# An antibody Fv against a stress-response A/B barrel protein

The starting design is an antibody Fv set against a stress-response A/B barrel domain-containing protein from leotiomyceta.

Target: MSDIEHIVLWPFKNTSDLEFAAQAIKSTVGKARHDGEPYVLSVKCGTTRPSPPVRSRGFNLASIIRFRTDDDRSYFVKEDPAHKELVGLVKDKLASDILVLDFIDGAVEHIPTTAC

Starting design: VH: EVQLVQSGAEVKKPGSSVKVSCKASGYTFIYSVMHWVRQAPGQGLEWIGEIEPGGGVRNYNQKFKDRATLTVDKSTSTAYMELSSLRSEDTAVYYCAQEFQLTDFGGLLGIWGQGTLVTVSS VL: DIQMTQSPSSVSASVGDRVTITCKASQGISAQLAWYQQKPGKSPKLLIYAVGYLMSGVPSRFSDSGSGTDFTLTISSLQPEDFATYFCQQTYDDHPTFGGGTKVEIK

Folding the sequences together gives this model.
Amino acid sequence: MSDIEHIVLWPFKNTSDLEFAAQAIKSTVGKARHDGEPYVLSVKCGTTRPSPPVRSRGFNLASIIRFRTDDDRSYFVKEDPAHKELVGLVKDKLASDILVLDFIDGAVEHIPTTAC
Amino acid sequence: EVQLVQSGAEVKKPGSSVKVSCKASGYTFIYSVMHWVRQAPGQGLEWIGEIEPGGGVRNYNQKFKDRATLTVDKSTSTAYMELSSLRSEDTAVYYCAQEFQLTDFGGLLGIWGQGTLVTVSS
Amino acid sequence: DIQMTQSPSSVSASVGDRVTITCKASQGISAQLAWYQQKPGKSPKLLIYAVGYLMSGVPSRFSDSGSGTDFTLTISSLQPEDFATYFCQQTYDDHPTFGGGTKVEIK
Repeated sequence: MSDIEHIVLWPFKNTSDLEFAAQAIKSTVGKARHDGEPYVLSVKCGTTRPSPPVRSRGFNLASIIRFRTDDDRSYFVKEDPAHKELVGLVKDKLASDILVLDFIDGAVEHIPTTAC
Repeated sequence: EVQLVQSGAEVKKPGSSVKVSCKASGYTFIYSVMHWVRQAPGQGLEWIGEIEPGGGVRNYNQKFKDRATLTVDKSTSTAYMELSSLRSEDTAVYYCAQEFQLTDFGGLLGIWGQGTLVTVSS
Repeated sequence: DIQMTQSPSSVSASVGDRVTITCKASQGISAQLAWYQQKPGKSPKLLIYAVGYLMSGVPSRFSDSGSGTDFTLTISSLQPEDFATYFCQQTYDDHPTFGGGTKVEIK
């Protein structure tokens, strides 16, 4: 199984918006359809576990959306009206850019060399 | 606040190379794709390419693939665009631009450097 | 490559006029479009993305519409600071392409 894990890390300005944002993500992703059919395998969303903001680098909410194929992921981000609705609900609540990471469990093709 | 500060204007002869720098500040350099776009005098915008500073992944406009080289120096938060085999039609203002990740798709050029005029003449 | 055809190439207008600029993509790009403003001697400034989403600080007299291949930027009541060149850009694929630009000039 080559499901795609679509991770978004969200830097909301105000912690008072986190509950709204989590509900908006789950609600709008739940509406996702392609030719009338649901295609999103799952959505997980929650506030990042407590730590100093430096460790989280300002990302206070995370979401993981699972797709069966890269075509489904591409359709979600580029075509699906549910995605556009989500962007509109949250865009003015963000302190900075989101961080987007896509991976397939067990696929290790390139490992960037990063100083730790 | 995010700033992109580019190196100064250059006058070059045909056949030579130019290397334009773009120093970034006010954000975490490795998190954002850096684009390079040029604008010939009185003309529109032409995308040269992009670089992911974290992983070093590059994507070039096919037109420039044989002549353009995009690099970064993570320690100084500086991006570089080198264009070789210069011709008079390469005379343009060269911009670096930071991609905004406002959605889960790319390509939104939210912050631009001030531009670097490169003049290619004999 | 996705070709972006922008029209008109220039328009002369007076303060208070409604200005409409069109942008046509050579293939369907859904709502994956951005609009930029460029004043003389300055770098471009992102105005609108994803059809309908204004950047912070952009006046509400700016709007856009469209989906698929045909897109429009509208300035509902032109102000002195709006005299500039405007570019569309597709964000649909990994090779960004721009329209040829529309220069909005004072009449």

Every structure and outcome here is computed from predicted models of the interface, and none is measured. Numbering is sequential along each chain.

Heavy-chain CDR-H3 sits between the target's helices and strands, with D104 at target H6 and H83, T103 on target V87, and Q101 along target D97 and I98. Heavy-chain Y31 hydrogen-bonds to target R57. The light-chain loops cover the helical surface from target K78 to K91.

## The helical face and the heavy-chain rim

What does light-chain Y92→E do in CDR-L3? Predicted affinity falls sharply. The tyrosine lies against target K78, bonds to it through its own backbone, and hydrogen-bonds to target E79. The mutant has no reliable pose, perhaps because glutamate removes the ring and brings negative charge near E79.

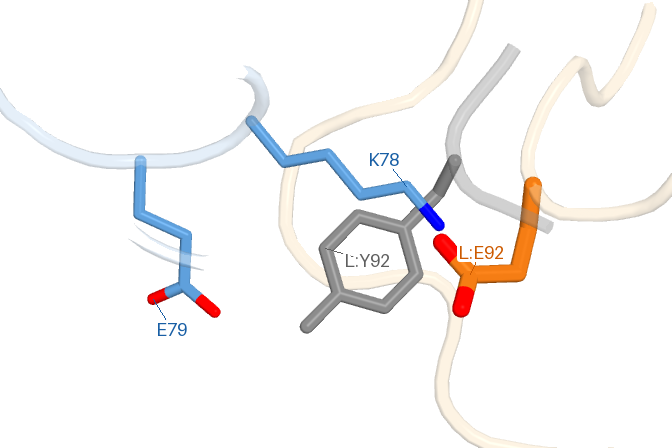
Light-chain Y92→E is shown with the old side chain in gray, the new one in orange, and target K78 and E79 in blue. These views use one predicted model apiece and draw its polar contacts as dashes; some don't hold up in repeat predictions, and the text doesn't count them.

How does heavy-chain G55→H fare in CDR-H2? Predicted affinity rises, and this mutant becomes the running best. Glycine has no steady partner, whereas histidine rests against target I111. Its ring probably covers nonpolar surface that glycine cannot reach.

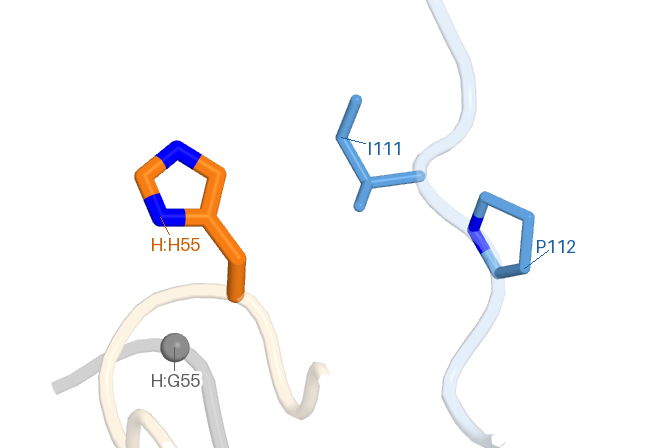
Heavy-chain G55→H appears with target I111 and P112.

What follows from adding heavy-chain L102→I in CDR-H3? Predicted affinity holds about level, so leucine stays. Leucine grazes target D97, while isoleucine settles against target L94. That hydrophobic pairing may be offset elsewhere, since heavy-chain R58 loses its packing against target T114.

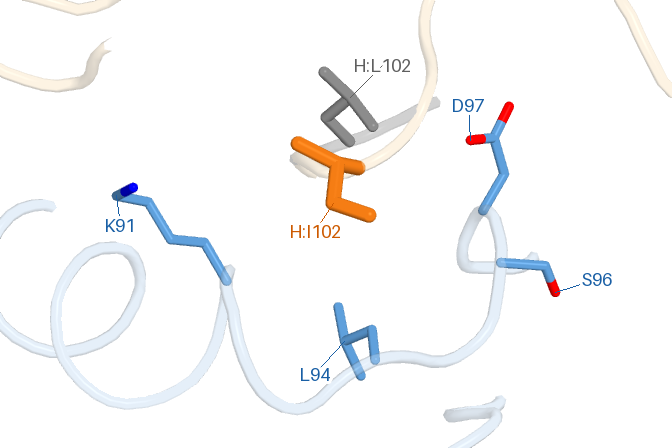
Heavy-chain L102→I is drawn with target K91, L94, S96 and D97.

What happens with heavy-chain G56→E in CDR-H2? Predicted affinity falls. Glycine skims target P112, T113 and T114, but glutamate finds no steady contact, and heavy-chain R58 again stops resting on T114. A larger, charged residue may fit poorly this close to the target's tail.

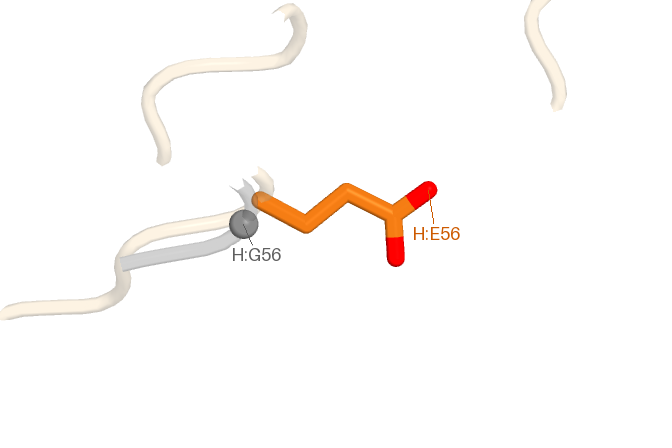
Heavy-chain G56→E is shown with no target residue near enough to draw.

Where does heavy-chain F100→S in CDR-H3 lead? It raises predicted affinity and joins G55→H in the running best. Both residues only brush target D97, so local contacts do not explain the gain. Light-chain L54 gains a hydrogen bond from its backbone to target K91, suggesting that removing the bulky ring lets the Fv settle differently.

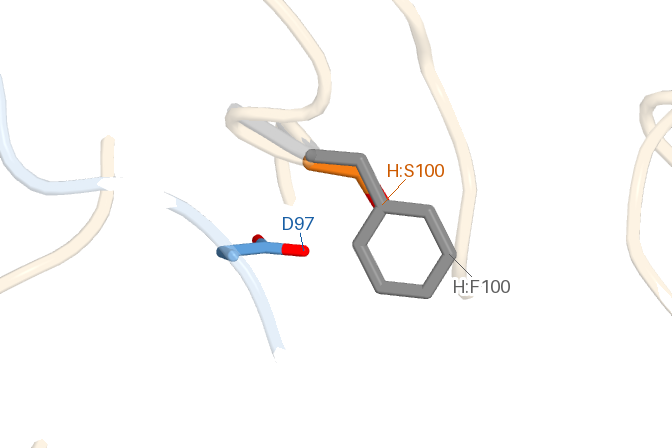
Heavy-chain F100→S appears with target D97.

What is the effect of heavy-chain R58→T in CDR-H2? Predicted affinity is essentially unchanged, and arginine is kept. In the running best it makes only glancing contact with target T113, T114 and A115. Threonine has no steady contact, but there seems little to lose.

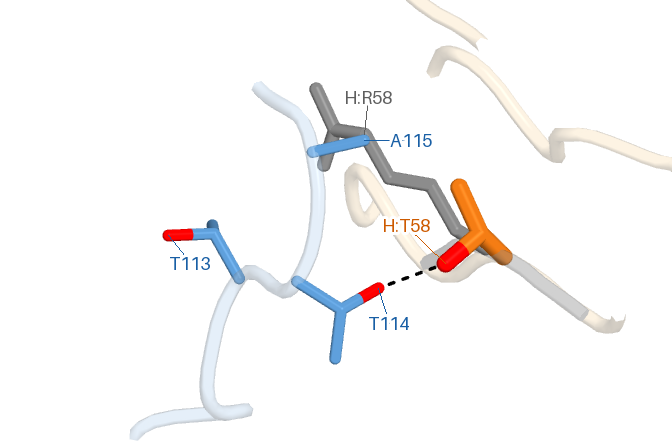
Heavy-chain R58→T is drawn with target T113, T114 and A115.

## CDR-H3 and CDR-L2

How does the design respond to heavy-chain D104→T in CDR-H3? Predicted affinity drops steeply. Aspartate hydrogen-bonds to target H6 and H83 and nestles against target V77 and V100. With threonine, the complex cannot be placed with confidence. A carboxylate can accept hydrogen bonds from both histidines, an arrangement a hydroxyl probably cannot reproduce.

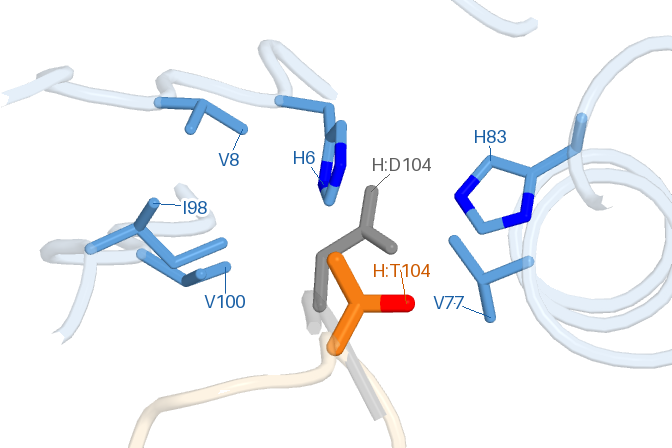
Heavy-chain D104→T is laid onto the earlier pose among target H6, V77, H83 and V100.

What comes of light-chain Y53→L in CDR-L2? Predicted affinity declines. Tyrosine lies across target K84, V87, G88 and K91, hydrogen-bonding to the backbone of K84 and G88. Leucine keeps contact with V87 and K91 but has no hydroxyl, which probably weakens the hold on this helix. Heavy-chain D104 also loses contact with target V100, as does light-chain A31 with target K84.

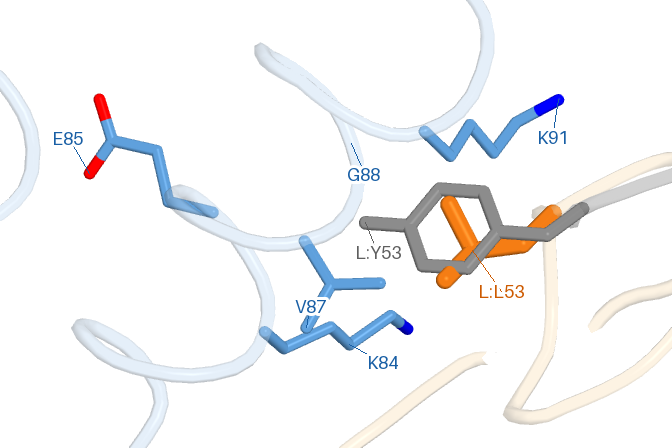
Light-chain Y53→L appears with target K84, V87, G88 and K91.

What does heavy-chain L102→I do with F100→S in place? Predicted affinity rises, and the mutation enters the running best. The contacts do not explain this: either residue merely grazes target D97, and light-chain Y53 loses its bond to the backbone of target G88. The effect may depend on the nearby serine, the only sequence difference from the earlier attempt.

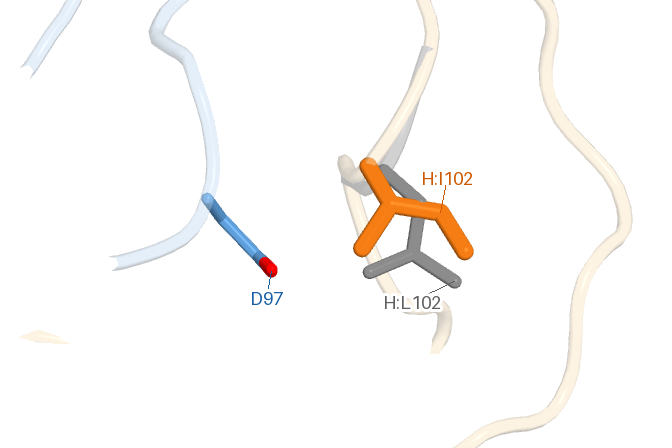
Heavy-chain L102→I is drawn with target D97.

## The light-chain loops at target K78 and E79

How does light-chain Y92→P in CDR-L3 compare? It brings a large fall in predicted affinity. Tyrosine's hydrogen bonds to target K78 and E79 disappear, and proline scarcely reaches K78. Although light-chain Q32 gains a bond to the K78 backbone, heavy-chain F105 comes off target V77 and light-chain A31 off target K84. Proline lacks tyrosine's reach and may also reshape the loop.

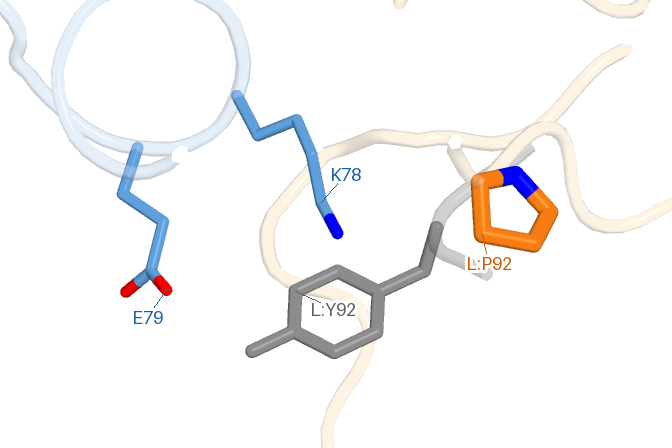
Light-chain Y92→P appears with target K78 and E79.

What about light-chain S30→Q in CDR-L1? Predicted affinity falls a long way. Both residues lie against target E79, but only serine hydrogen-bonds to the backbone of target K78. Glutamine, though polar, is probably too long to make that close bond.

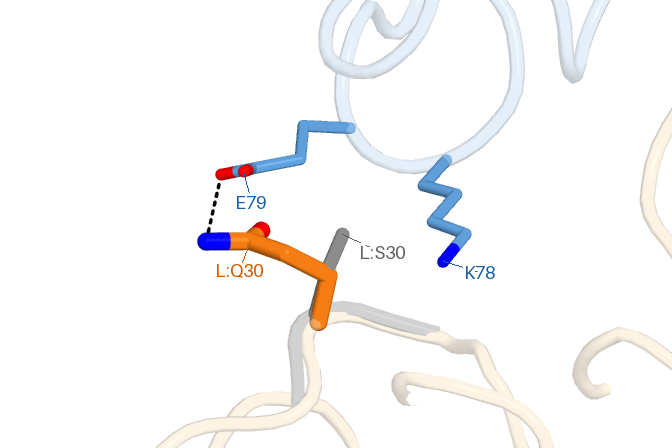
Light-chain S30→Q is shown with target K78 and E79.

## From the target's loop across its helical face

What results from heavy-chain Q101→D in CDR-H3? Predicted affinity plunges. Glutamine fits against target D97, I98 and V100, while its backbone bonds to D97 and to the backbone of I98. The mutant yields no dependable pose. Aspartate is shorter, and its charge may be repelled by D97.

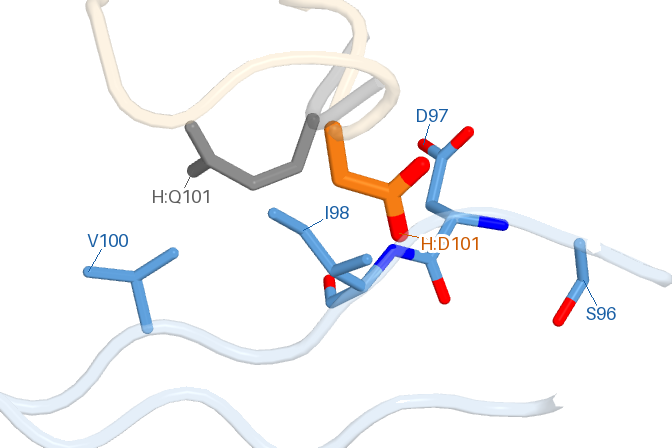
Heavy-chain Q101→D is overlaid on the earlier pose with target D97, I98 and V100.

How does heavy-chain D104→P turn out? The fall in predicted affinity is large, and the pose becomes uncertain. Proline's side chain cannot replace aspartate's hydrogen bonds to target H6 and H83, and its rigid ring may distort CDR-H3 as well.

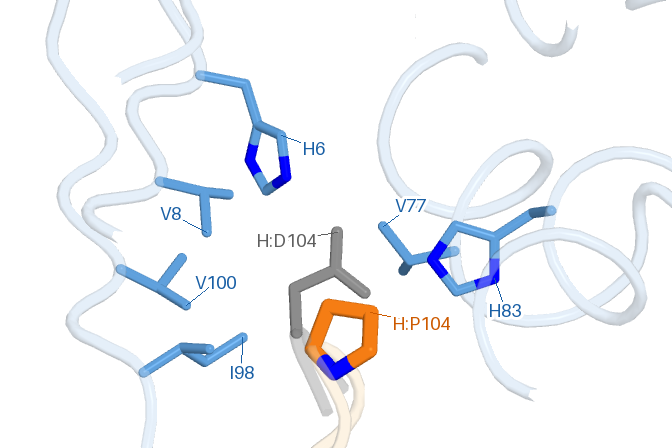
Heavy-chain D104→P is placed on the earlier pose with target H6, V77, H83 and V100.

What does light-chain Q32→Y do in CDR-L1? It lowers predicted affinity greatly. Glutamine rests against target K78, whereas the tyrosine mutant has no trustworthy placement. The ring may be too bulky for the space beside the helix, though no modelled contact confirms this.

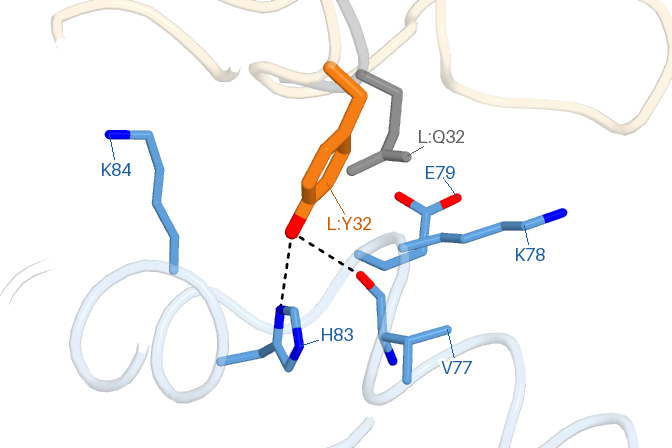
Light-chain Q32→Y appears with target V77, K78, E79, H83 and K84.

Where does light-chain Y53→S leave the design? Predicted affinity falls far below that of the running best. Serine retains contact with target K91 but gives up K84, V87 and G88, including the bond to the K84 backbone. Heavy-chain T103 also parts from target V87. Together with the milder loss for leucine, this suggests that covering the helix takes a large side chain.

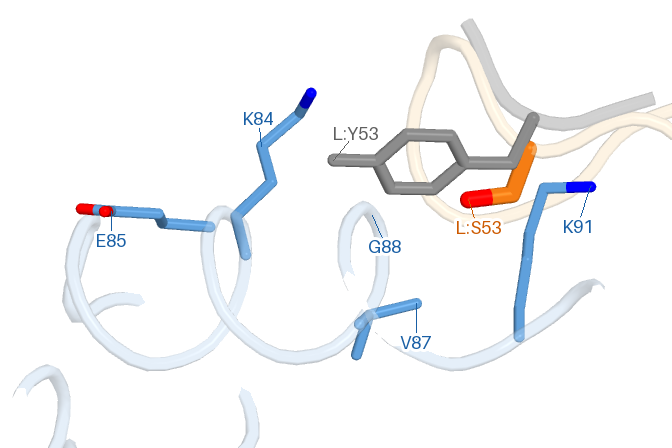
Light-chain Y53→S is drawn with target K84, V87, G88 and K91.

What happens with heavy-chain D104→A? Predicted affinity drops heavily, and no reliable pose emerges. A methyl group offers no hydrogen bonds to target H6 or H83. Since threonine, proline and alanine all fare similarly, the missing carboxylate is the likeliest shared cause.

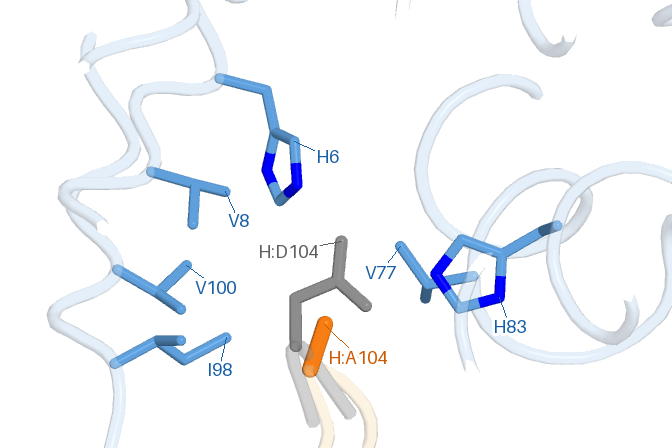
Heavy-chain D104→A is laid onto the earlier pose with target H6, V77, H83 and V100.

How does heavy-chain Q101→Y fare? Predicted affinity falls. Tyrosine preserves the backbone hydrogen bonds to target D97 and I98 and still leans on D97, but loses glutamine's packing against target I98 and V100. Side-chain fit therefore seems to matter even when the backbone pairing survives.

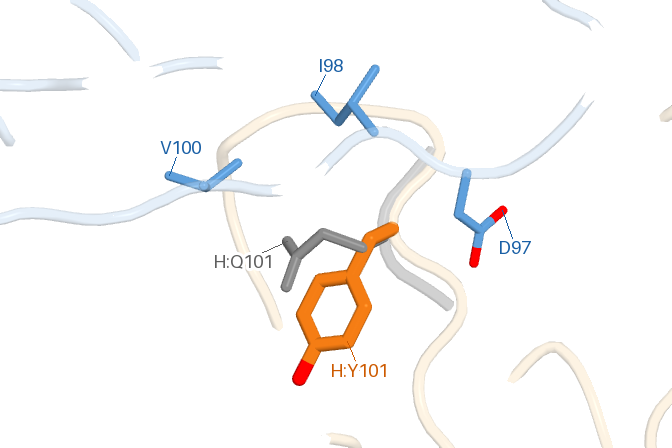
Heavy-chain Q101→Y appears with target D97, I98 and V100.

## The whole interface

The best design overall carries heavy-chain G55→H + F100→S + L102→I. Its predicted affinity is far above that of the start, and its interface is modelled with confidence.

Final design: VH: EVQLVQSGAEVKKPGSSVKVSCKASGYTFIYSVMHWVRQAPGQGLEWIGEIEPGHGVRNYNQKFKDRATLTVDKSTSTAYMELSSLRSEDTAVYYCAQESQITDFGGLLGIWGQGTLVTVSS VL: DIQMTQSPSSVSASVGDRVTITCKASQGISAQLAWYQQKPGKSPKLLIYAVGYLMSGVPSRFSDSGSGTDFTLTISSLQPEDFATYFCQQTYDDHPTFGGGTKVEIK

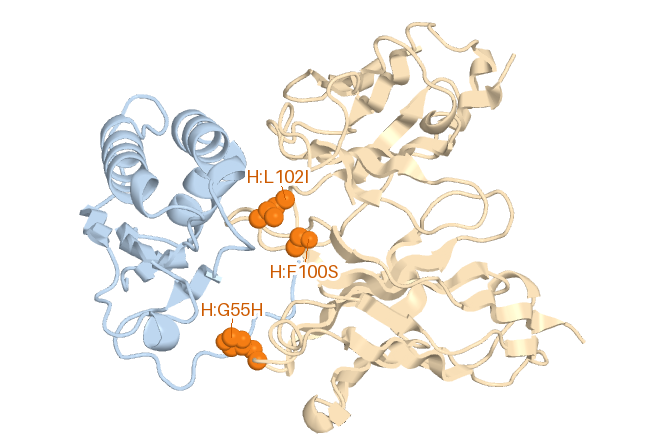
The final complex shows the target in pale blue and the binder in pale orange, with side chains that differ from the start as orange spheres.

The predictions favor aspartate at heavy-chain 104 to engage target H6 and H83, and glutamine at heavy-chain 101 to fit along target D97, I98 and V100. On the helical face, they favor tyrosine at light-chain 53 and 92, a small serine at light-chain 30, and glutamine over an aromatic ring at light-chain 32.

The predicted gains lie at heavy-chain positions with little initial contact: histidine at 55, serine at 100 and, alongside that serine, isoleucine at 102. The predictions argue against acidic replacements facing target E79 or D97, glutamate at heavy-chain 56, proline at light-chain 92, extra bulk at light-chain 30 or 32, a smaller residue at light-chain 53, and loss of the carboxylate at heavy-chain 104.